# Designing a minibinder against a Gordonia Knr4/Smi1-like protein

The target is a Knr4/Smi1-like domain-containing protein from Gordonia sp.

Target sequence: MEAFQSEGLTPWTALQVQELAAHVDHTLPADLVRFLTEQGSGYVSMRVVPGTSGNGMVGAFCSFQEIVDRFGADYEWVPPGYLAFAYGAGGRLCVELGSETTSRIHWADFDLGEELGLEASDTSEAIMELLFDSLEEFMADFGNWPIV

Starting binder: SIEEEILRVAEVALKKGYKIDVEAIEEQLREIAERHEEVGFDEETVDRIVEEVKERRTKIKKGKPRSRPFDATMLFKKVDWQLEQAKKELRKR

Computed backbone of the complex, before any changes:
Amino acid sequence: MEAFQSEGLTPWTALQVQELAAHVDHTLPADLVRFLTEQGSGYVSMRVVPGTSGNGMVGAFCSFQEIVDRFGADYEWVPPGYLAFAYGAGGRLCVELGSETTSRIHWADFDLGEELGLEASDTSEAIMELLFDSLEEFMADFGNWPIV
Amino acid sequence: SIEEEILRVAEVALKKGYKIDVEAIEEQLREIAERHEEVGFDEETVDRIVEEVKERRTKIKKGKPRSRPFDATMLFKKVDWQLEQAKKELRKR
């Protein structure tokens, strides 16, 4: 899908991809590397995230610096093994790490985190909702999410 | 337009039960306007947006109240970025 390029995304350099892999101490899934180098980061039309709550919004794909600065362990309740790569309001869109090939896509629901009473340093699998089995499925569907 | 996007995001947030801090939104928009008057995002534009947000806040039927306020940080970054691109295009002409 090429929808993201028309909305002003900037592909990552090979150096940025290498630095991310070193930062997360994981082999990045091949489909994530392809997404970053072919689409990348920037702003898109704000869209409503599909899922149980229906309260999330996504309008930005994180720059390399945003990921490095903001998405360490225990930040914003996202557990280890996930990389938050897009946001807008009410949560974070995350890729599941650990596979060499497949990046499962989750929504980290911060409204649910609040309802569960999570403290600032907590992390919780309970807020993670699986949305897509792959980045490819996500990319094919993202353009269909209702624009805000 | 940028104005339309701001208002639609605010409307969706209100419908989902978020509280909107209009004074904080106004403060941020005026700071943006100080930097972008040359492309038409000025004090009058901010006044229009703020008044419309206030009107929608009183008229829109809200969903279940949220305990967290609406976080508009991404929206303001996007607006500022869009206006910087417009400024760059203006100066090329």
């Amino acid at each position: 899908m090429e929808a993201f390029q028309s909305e002003g995304l900037t592909p990552w350099t090979a150096l940025q991809v290498q630095e991310l892999a070193a930062h997360v101490d994981h082999t990045l899934p091949a489909d994530l590397v392809r997404f970053l180098t072919e689409q990348g980061s920037g702003y898109v039309s704000m869209r409503v995230v599909p899922g149980t709550s229906g309260n999330g919004m996504v309008g930005a794909f994180c720059s390399f610096q945003e990921i490095v600065d903001r998405f360490g362990a225990d930040y914003e309740w996202v557990p280890p093994g996930y990389l938050a790569f897009a946001y807008g309001a009410g949560g974070r869109l995350c890729v599941e790490l650990g596979s060499e090939t497949t990046s499962r896509i989750h929504w980290a629901d911060f409204d649910l985190g609040e309802e569960l009473g999570l403290e600032a340093s907590d992390t919780s699998e309970a807020i993670m909702e699986l949305l897509f089995d792959s980045l490819e499925e996500f990319m094919a569907d993202f353009g269909n999410w209702p624009i805000v | 337009s940028i104005e339309e996007e701001i208002l639609r995001v605010a409307e969706v947030a209100l419908k989902k039960g978020y509280k909107i801090d209009v004074e904080a939104i106004e403060e941020q928009l005026r700071e943006i306007a100080e930097r972008h008057e040359e492309v038409g995002f000025d004090e009058e534009t901010v006044d229009r947006i703020v008044e419309e947000v206030k009107e929608r806040r009183t008229k829109i039927k809200k969903g279940k109240p949220r305990s967290r306020p609406f976080d508009a940080t991404m929206l303001f970054k996007k607006v500022d970025w869009q206006l910087e691109q417009a400024k760059k295009e203006l100066r090329k002409r």

All structures and effects on binding described here are computed by a prediction model, not measured in a laboratory.

## 1. F76L

Problem: The binder's Phe76, in helix 4, has no steady contact with the target. Does F76L matter?

Solution: The mutant ranks better and becomes the current lead. Leu76 makes no steady contact either, so the interface does not explain the gain.

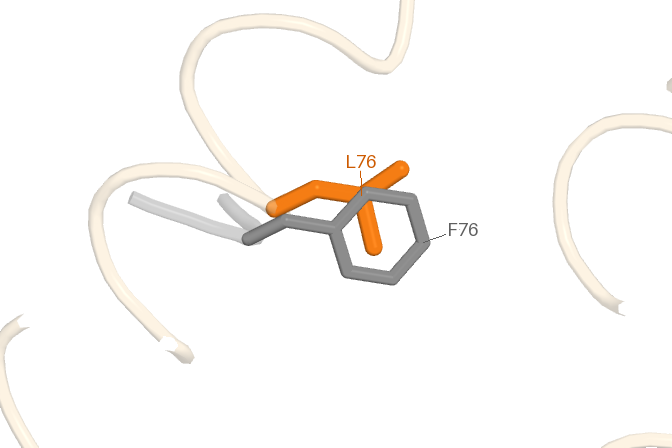
F76L, with no target residue near enough to draw; close-ups show old side chains in gray, new ones in orange and target residues in blue. The close-ups each come from a single predicted structure, whose polar contacts are dashed; the text goes by what most predictions agree on, which may be fewer bonds.

## 2. K78F

Problem: Lys78, in the binder's helix 4, packs against the target's Tyr43 and hydrogen-bonds to its Val44 backbone. What does K78F do?

Solution: The mutant ranks far worse and is dropped. The model cannot place it confidently. Phenylalanine's side chain cannot hydrogen-bond, and this version of the binder may depend on the link to Val44.

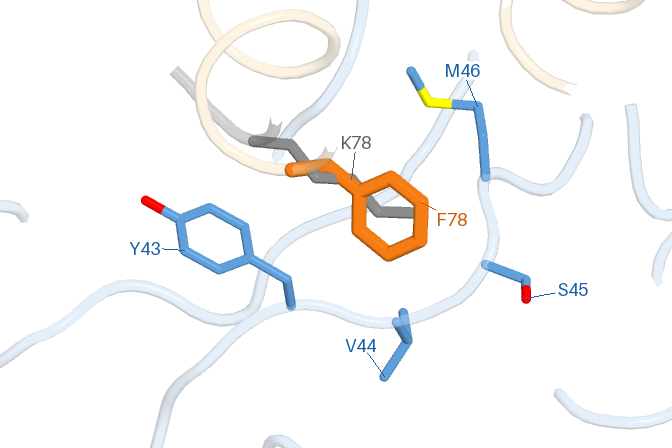
K78F beside target Tyr43, Val44, Ser45 and Met46.

## 3. R68K, M74N, K77M

Problem: The binder's loop residue Arg68 rests on target Glu114. In helix 4, Met74 covers target Tyr43, Met46, Gly59, Ala60, Tyr87 and Gly88, while Lys77 forms a salt bridge with target Glu66. How do R68K, M74N and K77M fare?

Solution: The calculation strongly disfavors them, and the lead stands. No reliable pose emerges. Polar asparagine probably suits that largely nonpolar patch poorly, and methionine cannot form a salt bridge, but the effects are inseparable.

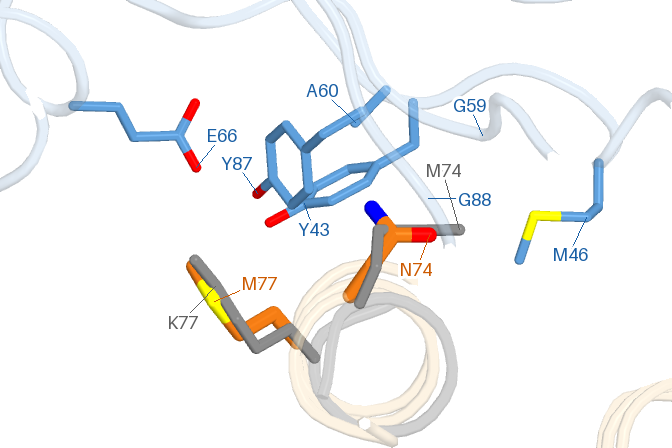
M74N and K77M near target Tyr43, Met46, Glu66 and Tyr87.

## 4. V12T, M74P

Problem: Val12, in the binder's helix 1, touches target Met57 and Val148, and Met74 fills the patch between target Tyr43 and Tyr87. What follows from V12T with M74P?

Solution: The modelled interface improves, and both substitutions are carried forward. Thr12 keeps Val148, while Pro74 sits on Tyr43, Gly59, Ala60 and Tyr87. The binder's Tyr18 gains packing on target Ala89 and a hydrogen bond to the Gly90 backbone, although the Lys77 salt bridge and Lys78's bond to Val44 disappear. Compact proline may let the binder settle differently, but neither substitution is tested alone.

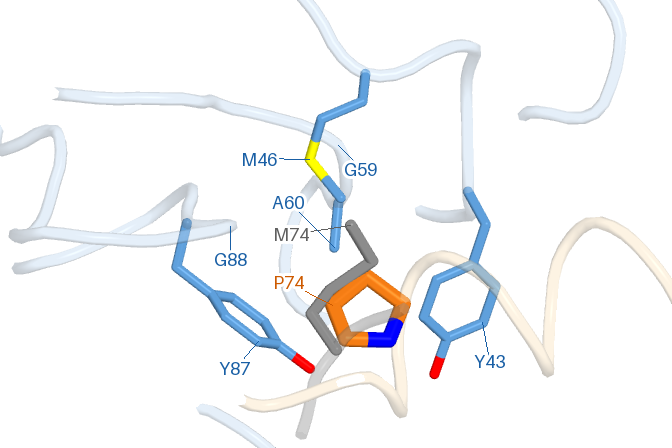
M74P among target Tyr43, Met46, Gly59, Ala60, Tyr87 and Gly88.

## 5. K78F

Problem: The binder's Lys78 now lies along target Tyr43, Val44 and Ser45, hydrogen-bonding to Ser45. What does K78F do in this setting?

Solution: The ranking is about the same, so the lead stays. Phe78 covers the same residues, and its packing may offset the missing hydrogen bond. The contrast with mutant 2 shows that a substitution's effect depends on the rest of the design.

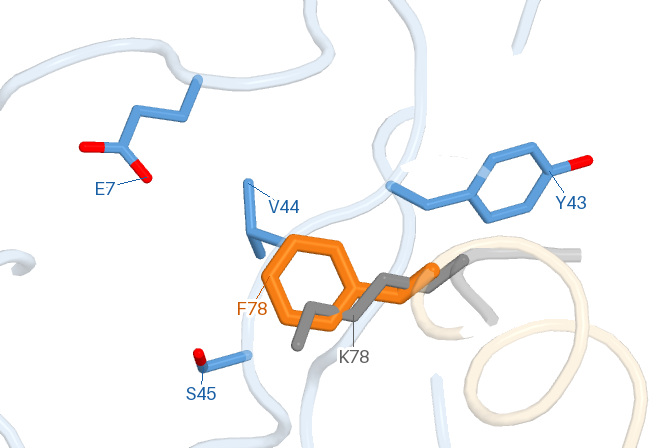
K78F beside target Glu7, Tyr43, Val44 and Ser45.

## 6. R66N, S67H, F70W

Problem: In the binder's loop before helix 4, Arg66 forms a salt bridge with target Asp111, Ser67 hydrogen-bonds to Glu114, and Phe70 rests on Ala89. What happens with R66N, S67H and F70W?

Solution: The modelled interface deteriorates sharply, and the mutant is discarded. Asn66 hydrogen-bonds to Asp111 but offers no charge, while His67 and Trp70 only graze their partners. The loop's hold on the acidic target helix probably loosens.

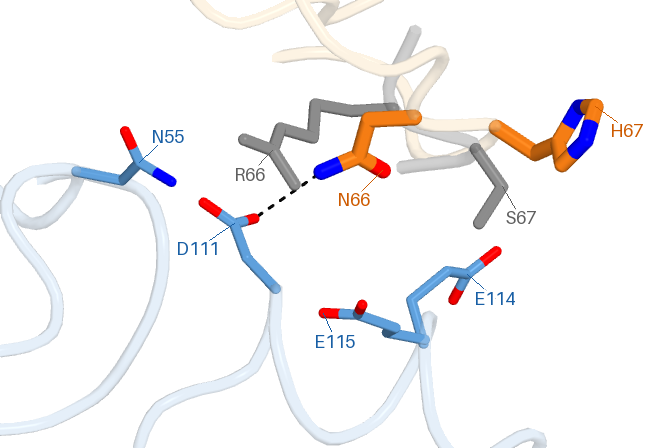
R66N and S67H near target Asn55, Asp111, Glu114 and Glu115.

## 7. E5D, K16R, R68V

Problem: In the binder's helix 1, Glu5 brushes target Ser45, and Lys16 hydrogen-bonds to Asn55 and the Gly54 backbone. Binder Arg68 packs against target Phe110 and Glu114. How do E5D, K16R and R68V compare?

Solution: They come out far behind in the prediction and are not kept. Asp5 has no steady contact, and Arg16 trades lysine's hydrogen bonds for packing on target Val48 and Met57. Val68 keeps its packing and a backbone bond to Glu114, but lacks positive charge. The lost bonds or charge could be responsible.

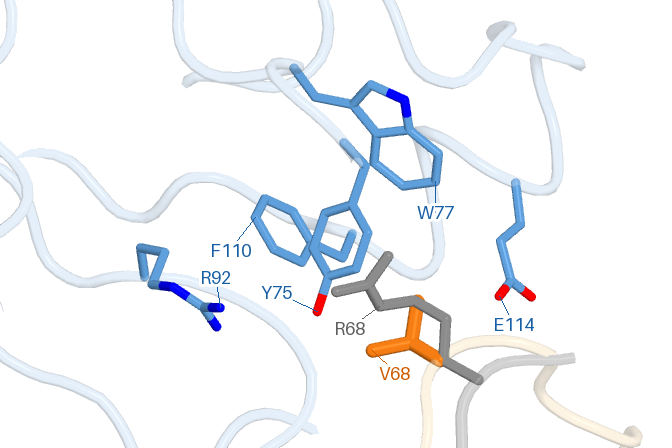
R68V near target Trp77, Phe110 and Glu114.

## 8. Y18N

Problem: Tyr18, in the loop after the binder's helix 1, packs on target Ala89 and hydrogen-bonds to Asp111 and the Gly90 backbone. What is the effect of Y18N?

Solution: The mutant is far inferior by the score and is set aside. Its pose is uncertain. Asparagine can hydrogen-bond, but probably lacks the reach and ring surface to stand in for tyrosine.

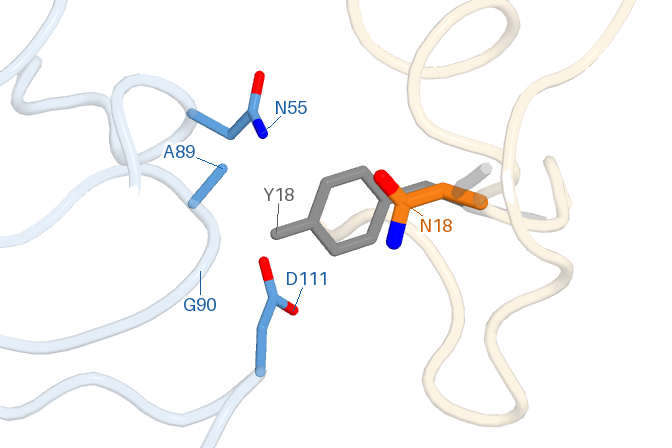
Y18N near target Asn55, Ala89, Gly90 and Asp111.

## 9. Y18F, F70M

Problem: The binder's Tyr18 and Phe70 both touch target Ala89, and Tyr18 also bonds to Gly90 and Asp111. What comes of Y18F with F70M?

Solution: The mutant ranks worse, leaving the lead in place. Both new residues pack on target Met57 and Ala89, and binder Asp71 gains a backbone bond to target Gly88. Without a hydroxyl, however, Phe18 loses tyrosine's hydrogen bonds. That is a plausible cost, though F70M may contribute.

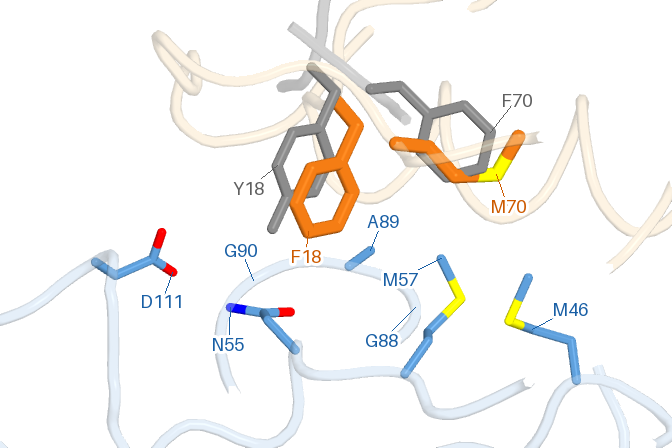
Y18F and F70M around target Met57, Ala89, Gly90 and Asp111.

## 10. V9I, P74I

Problem: Val9, in the binder's helix 1, touches target Met46 and Val148, while Pro74 occupies the patch between target Tyr43 and Tyr87. How do V9I and P74I perform?

Solution: The calculation heavily disfavors the pair, which is dropped. Ile74 keeps proline's contacts and adds Gly88, but Ile9 loses Met46, and binder Lys78 leaves target Val44 and Ser45. The extra bulk may shift how the helices sit.

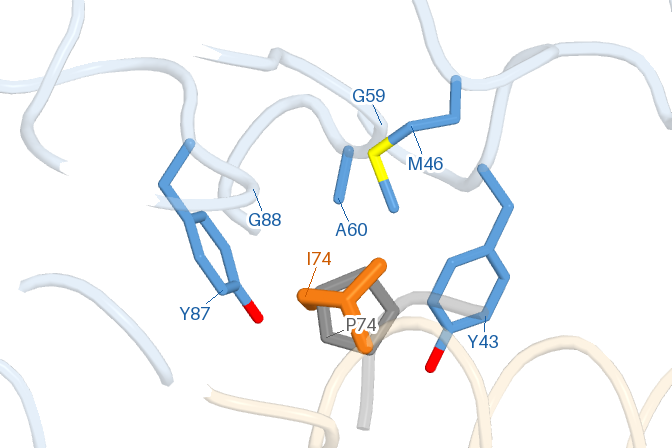
P74I among target Tyr43, Gly59, Ala60, Tyr87 and Gly88.

## 11. K16R, P74R

Problem: The binder's Lys16 bonds to target Gly54 and Asn55, and its Pro74 lies against target Ala60 and Tyr87. What if K16R accompanies P74R?

Solution: The mutant ranks far worse and goes no further. The model finds no dependable binding arrangement. A long, charged arginine probably fits proline's nonpolar site badly, although K16R also features in mutant 7 and may share the blame.

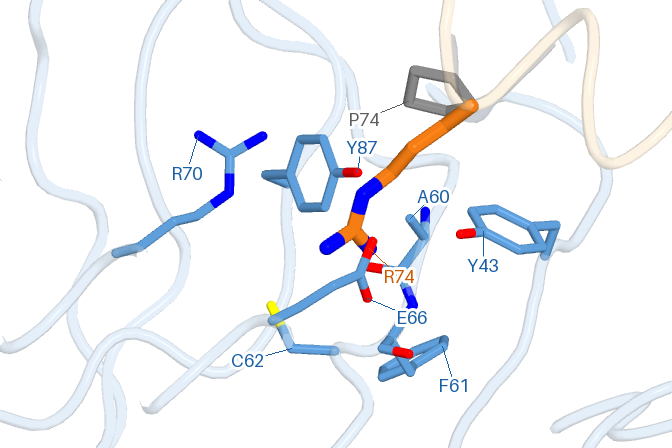
P74R laid onto the current lead's pose, near target Tyr43, Ala60, Glu66 and Tyr87.

## 12. V46A, S67K, K78F

Problem: The binder's Val46, in helix 3, has no steady target contact. Its Ser67 hydrogen-bonds to target Glu114, and its Lys78 lines target Tyr43, Val44 and Ser45. What do V46A, S67K and K78F do together?

Solution: This mutant comes out ahead in the prediction and becomes the current lead. Ala46 stays off the interface, and Phe78 keeps lysine's packing partners. Lys67 retains the backbone bond to Glu114 and packs against it, bringing positive charge near an acidic helix. Since K78F alone is neutral in mutant 5, the gain likely involves S67K, V46A or the combination.

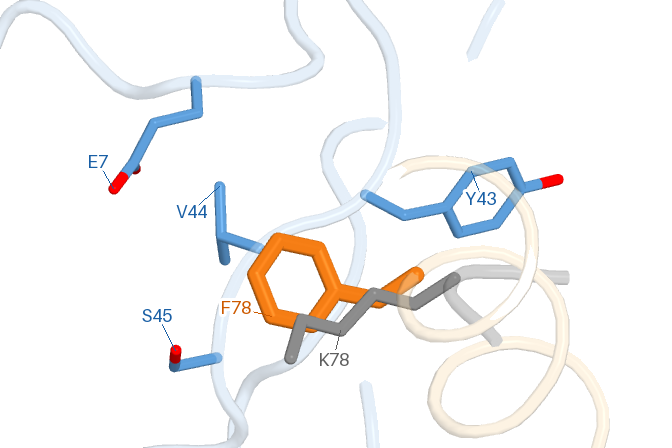
K78F next to target Glu7, Tyr43, Val44 and Ser45.

## 13. W81K, K88E, R93Q

Problem: Trp81, in the binder's helix 4, leans on target Glu7 and Gly8, while binder Lys88 and Arg93 have no steady contacts. Do W81K, K88E and R93Q change anything?

Solution: The mutant is about level by the score and is not adopted. Lys81 hydrogen-bonds to the backbones of target Glu7 and Tyr43, perhaps compensating for the lost ring. Glu88 and Gln93 remain off the interface.

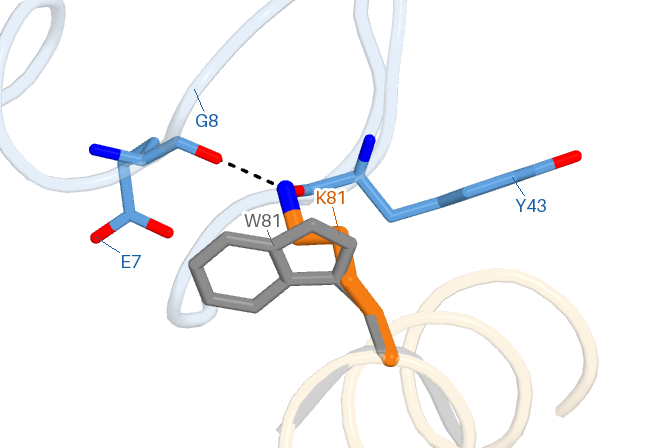
W81K beside target Glu7, Gly8 and Tyr43.

## 14. R8P, D71A

Problem: Arg8, in the binder's helix 1, packs on target Val148 and hydrogen-bonds to its backbone. The binder's loop residue Asp71 skims target Arg70, Tyr87 and Gly88. Where do R8P and D71A lead?

Solution: The modelled interface deteriorates greatly, and neither is kept. Pro8 hardly reaches Val148, and Ala71 only brushes Gly88. Proline cannot supply arginine's hydrogen bond and may distort helix 1, though D71A could also matter.

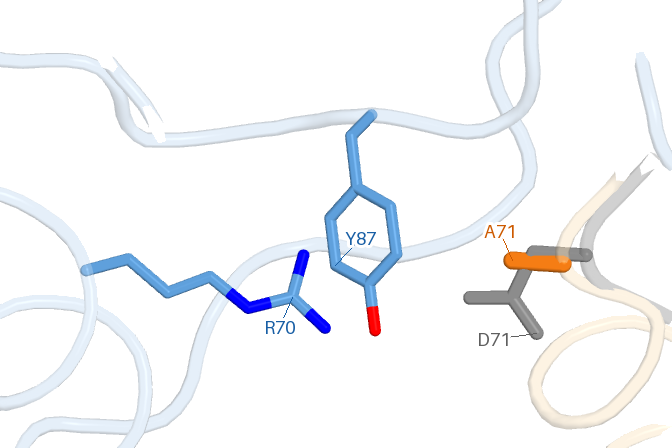
D71A near target Arg70 and Tyr87.

## 15. Y18S, P74S

Problem: The binder's Tyr18 bonds to target Gly90 and Asp111, and its Pro74 packs on target Tyr43, Ala60 and Tyr87. How do Y18S and P74S rank?

Solution: They rank far worse, so the lead holds. The binder's placement becomes unreliable. Serine is probably too short to replace tyrosine, echoing Y18N, and offers less nonpolar surface than proline.

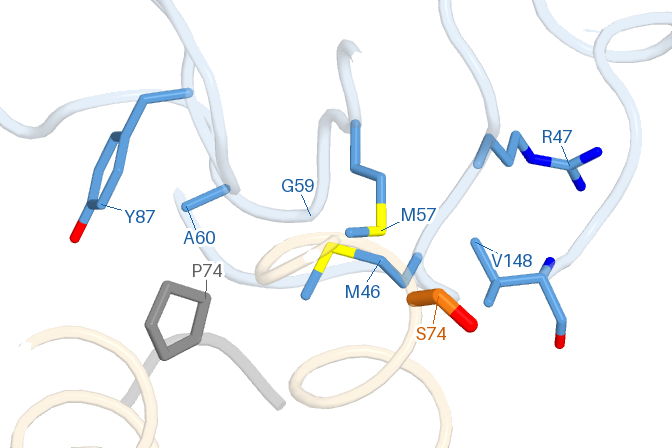
P74S laid onto the current lead's pose, near target Met46, Gly59, Ala60 and Tyr87.

## 16. K16S, R68Y, P69F

Problem: The binder's Lys16 bonds to target Gly54 and Asn55. Its Arg68 packs on target Trp77 and Phe110 and forms a salt bridge with Glu114, while neighboring Pro69 has no steady contact. What results from K16S, R68Y and P69F?

Solution: The mutant is inferior by the score and is dropped. Ser16 scarcely touches Asn55, Tyr68 retains only packing on Glu114, and Phe69 makes no steady contact. Binder Tyr18 and Arg66 also lose target Asp111. Removing positive side chains probably weakens the polar network here.

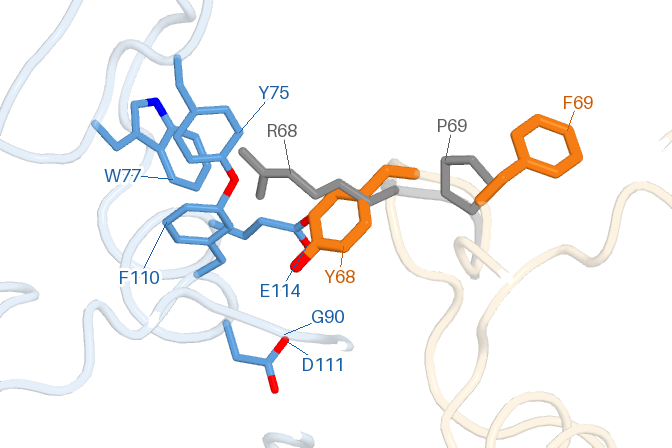
R68Y and P69F near target Trp77, Phe110, Asp111 and Glu114.

## 17. Y18E, R66K, F78H

Problem: The binder's Tyr18 and Arg66 both meet target Asp111, and its Phe78 covers target Tyr43, Val44 and Ser45. How does the calculation treat Y18E, R66K and F78H?

Solution: It disfavors them, and the lead is unchanged. His78 keeps the packing and adds a hydrogen bond to target Glu7. Glu18 puts negative charge beside Asp111, a likely repulsion that new salt bridges from binder Lys16 and Lys66 to Asp111 may only partly offset.

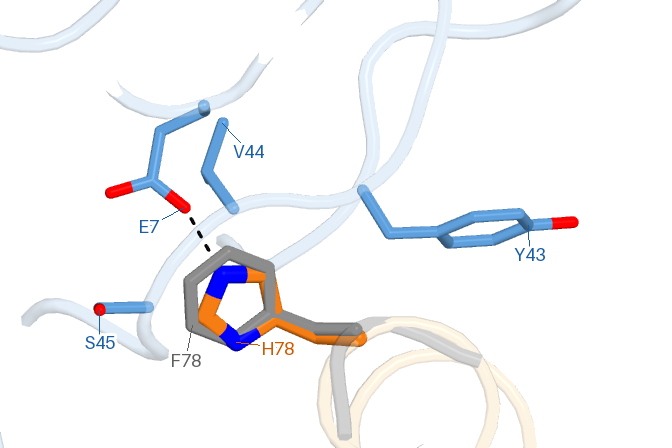
F78H beside target Glu7, Tyr43, Val44 and Ser45.

## What the predictions favor

Mutant 12 is the best design overall, carrying V12T, V46A, S67K, M74P, F76L and K78F. It ranks far better than the start, with a confidently predicted interface.

Final binder: SIEEEILRVAETALKKGYKIDVEAIEEQLREIAERHEEVGFDEETADRIVEEVKERRTKIKKGKPRKRPFDATPLLKFVDWQLEQAKKELRKR

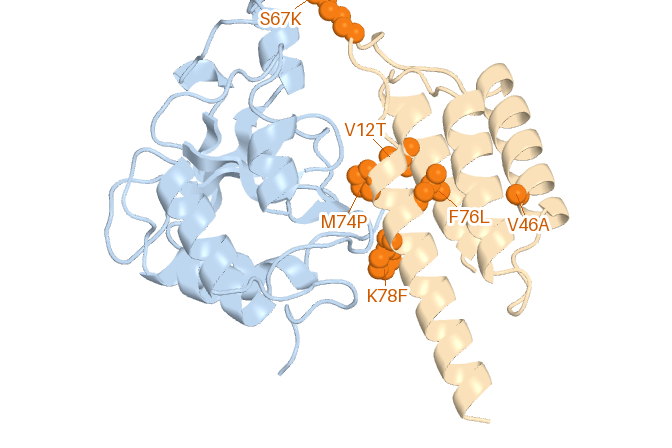
The final complex, with the target pale blue, the binder pale orange and side chains that differ from the start as orange spheres.

The predictions favor tyrosine at binder position 18, bonding to target Gly90 and Asp111. They also favor a compact nonpolar residue, here proline, at 74, against target Tyr43, Ala60 and Tyr87. In helix 1, Arg8, Val9 and Thr12 gather around target Val148, and Lys16 reaches the target's Gly54 and Asn55. The binder's positive loop residues Lys64, Arg66, Lys67 and Arg68 complement target Asp111, Glu114 and Glu115, with binder Phe70 resting on Ala89. Position 78 needs to pack along target Tyr43 to Ser45, using lysine or, in the later designs, phenylalanine. Position 81 appears to accept tryptophan or lysine.

The calculations argue against short or acidic residues at 18, polar or charged residues or isoleucine at 74, proline at 8, replacing Lys16, and stripping positive charge from the loop. Apart from Y18N, these warnings come from combined substitutions, so each is an inference.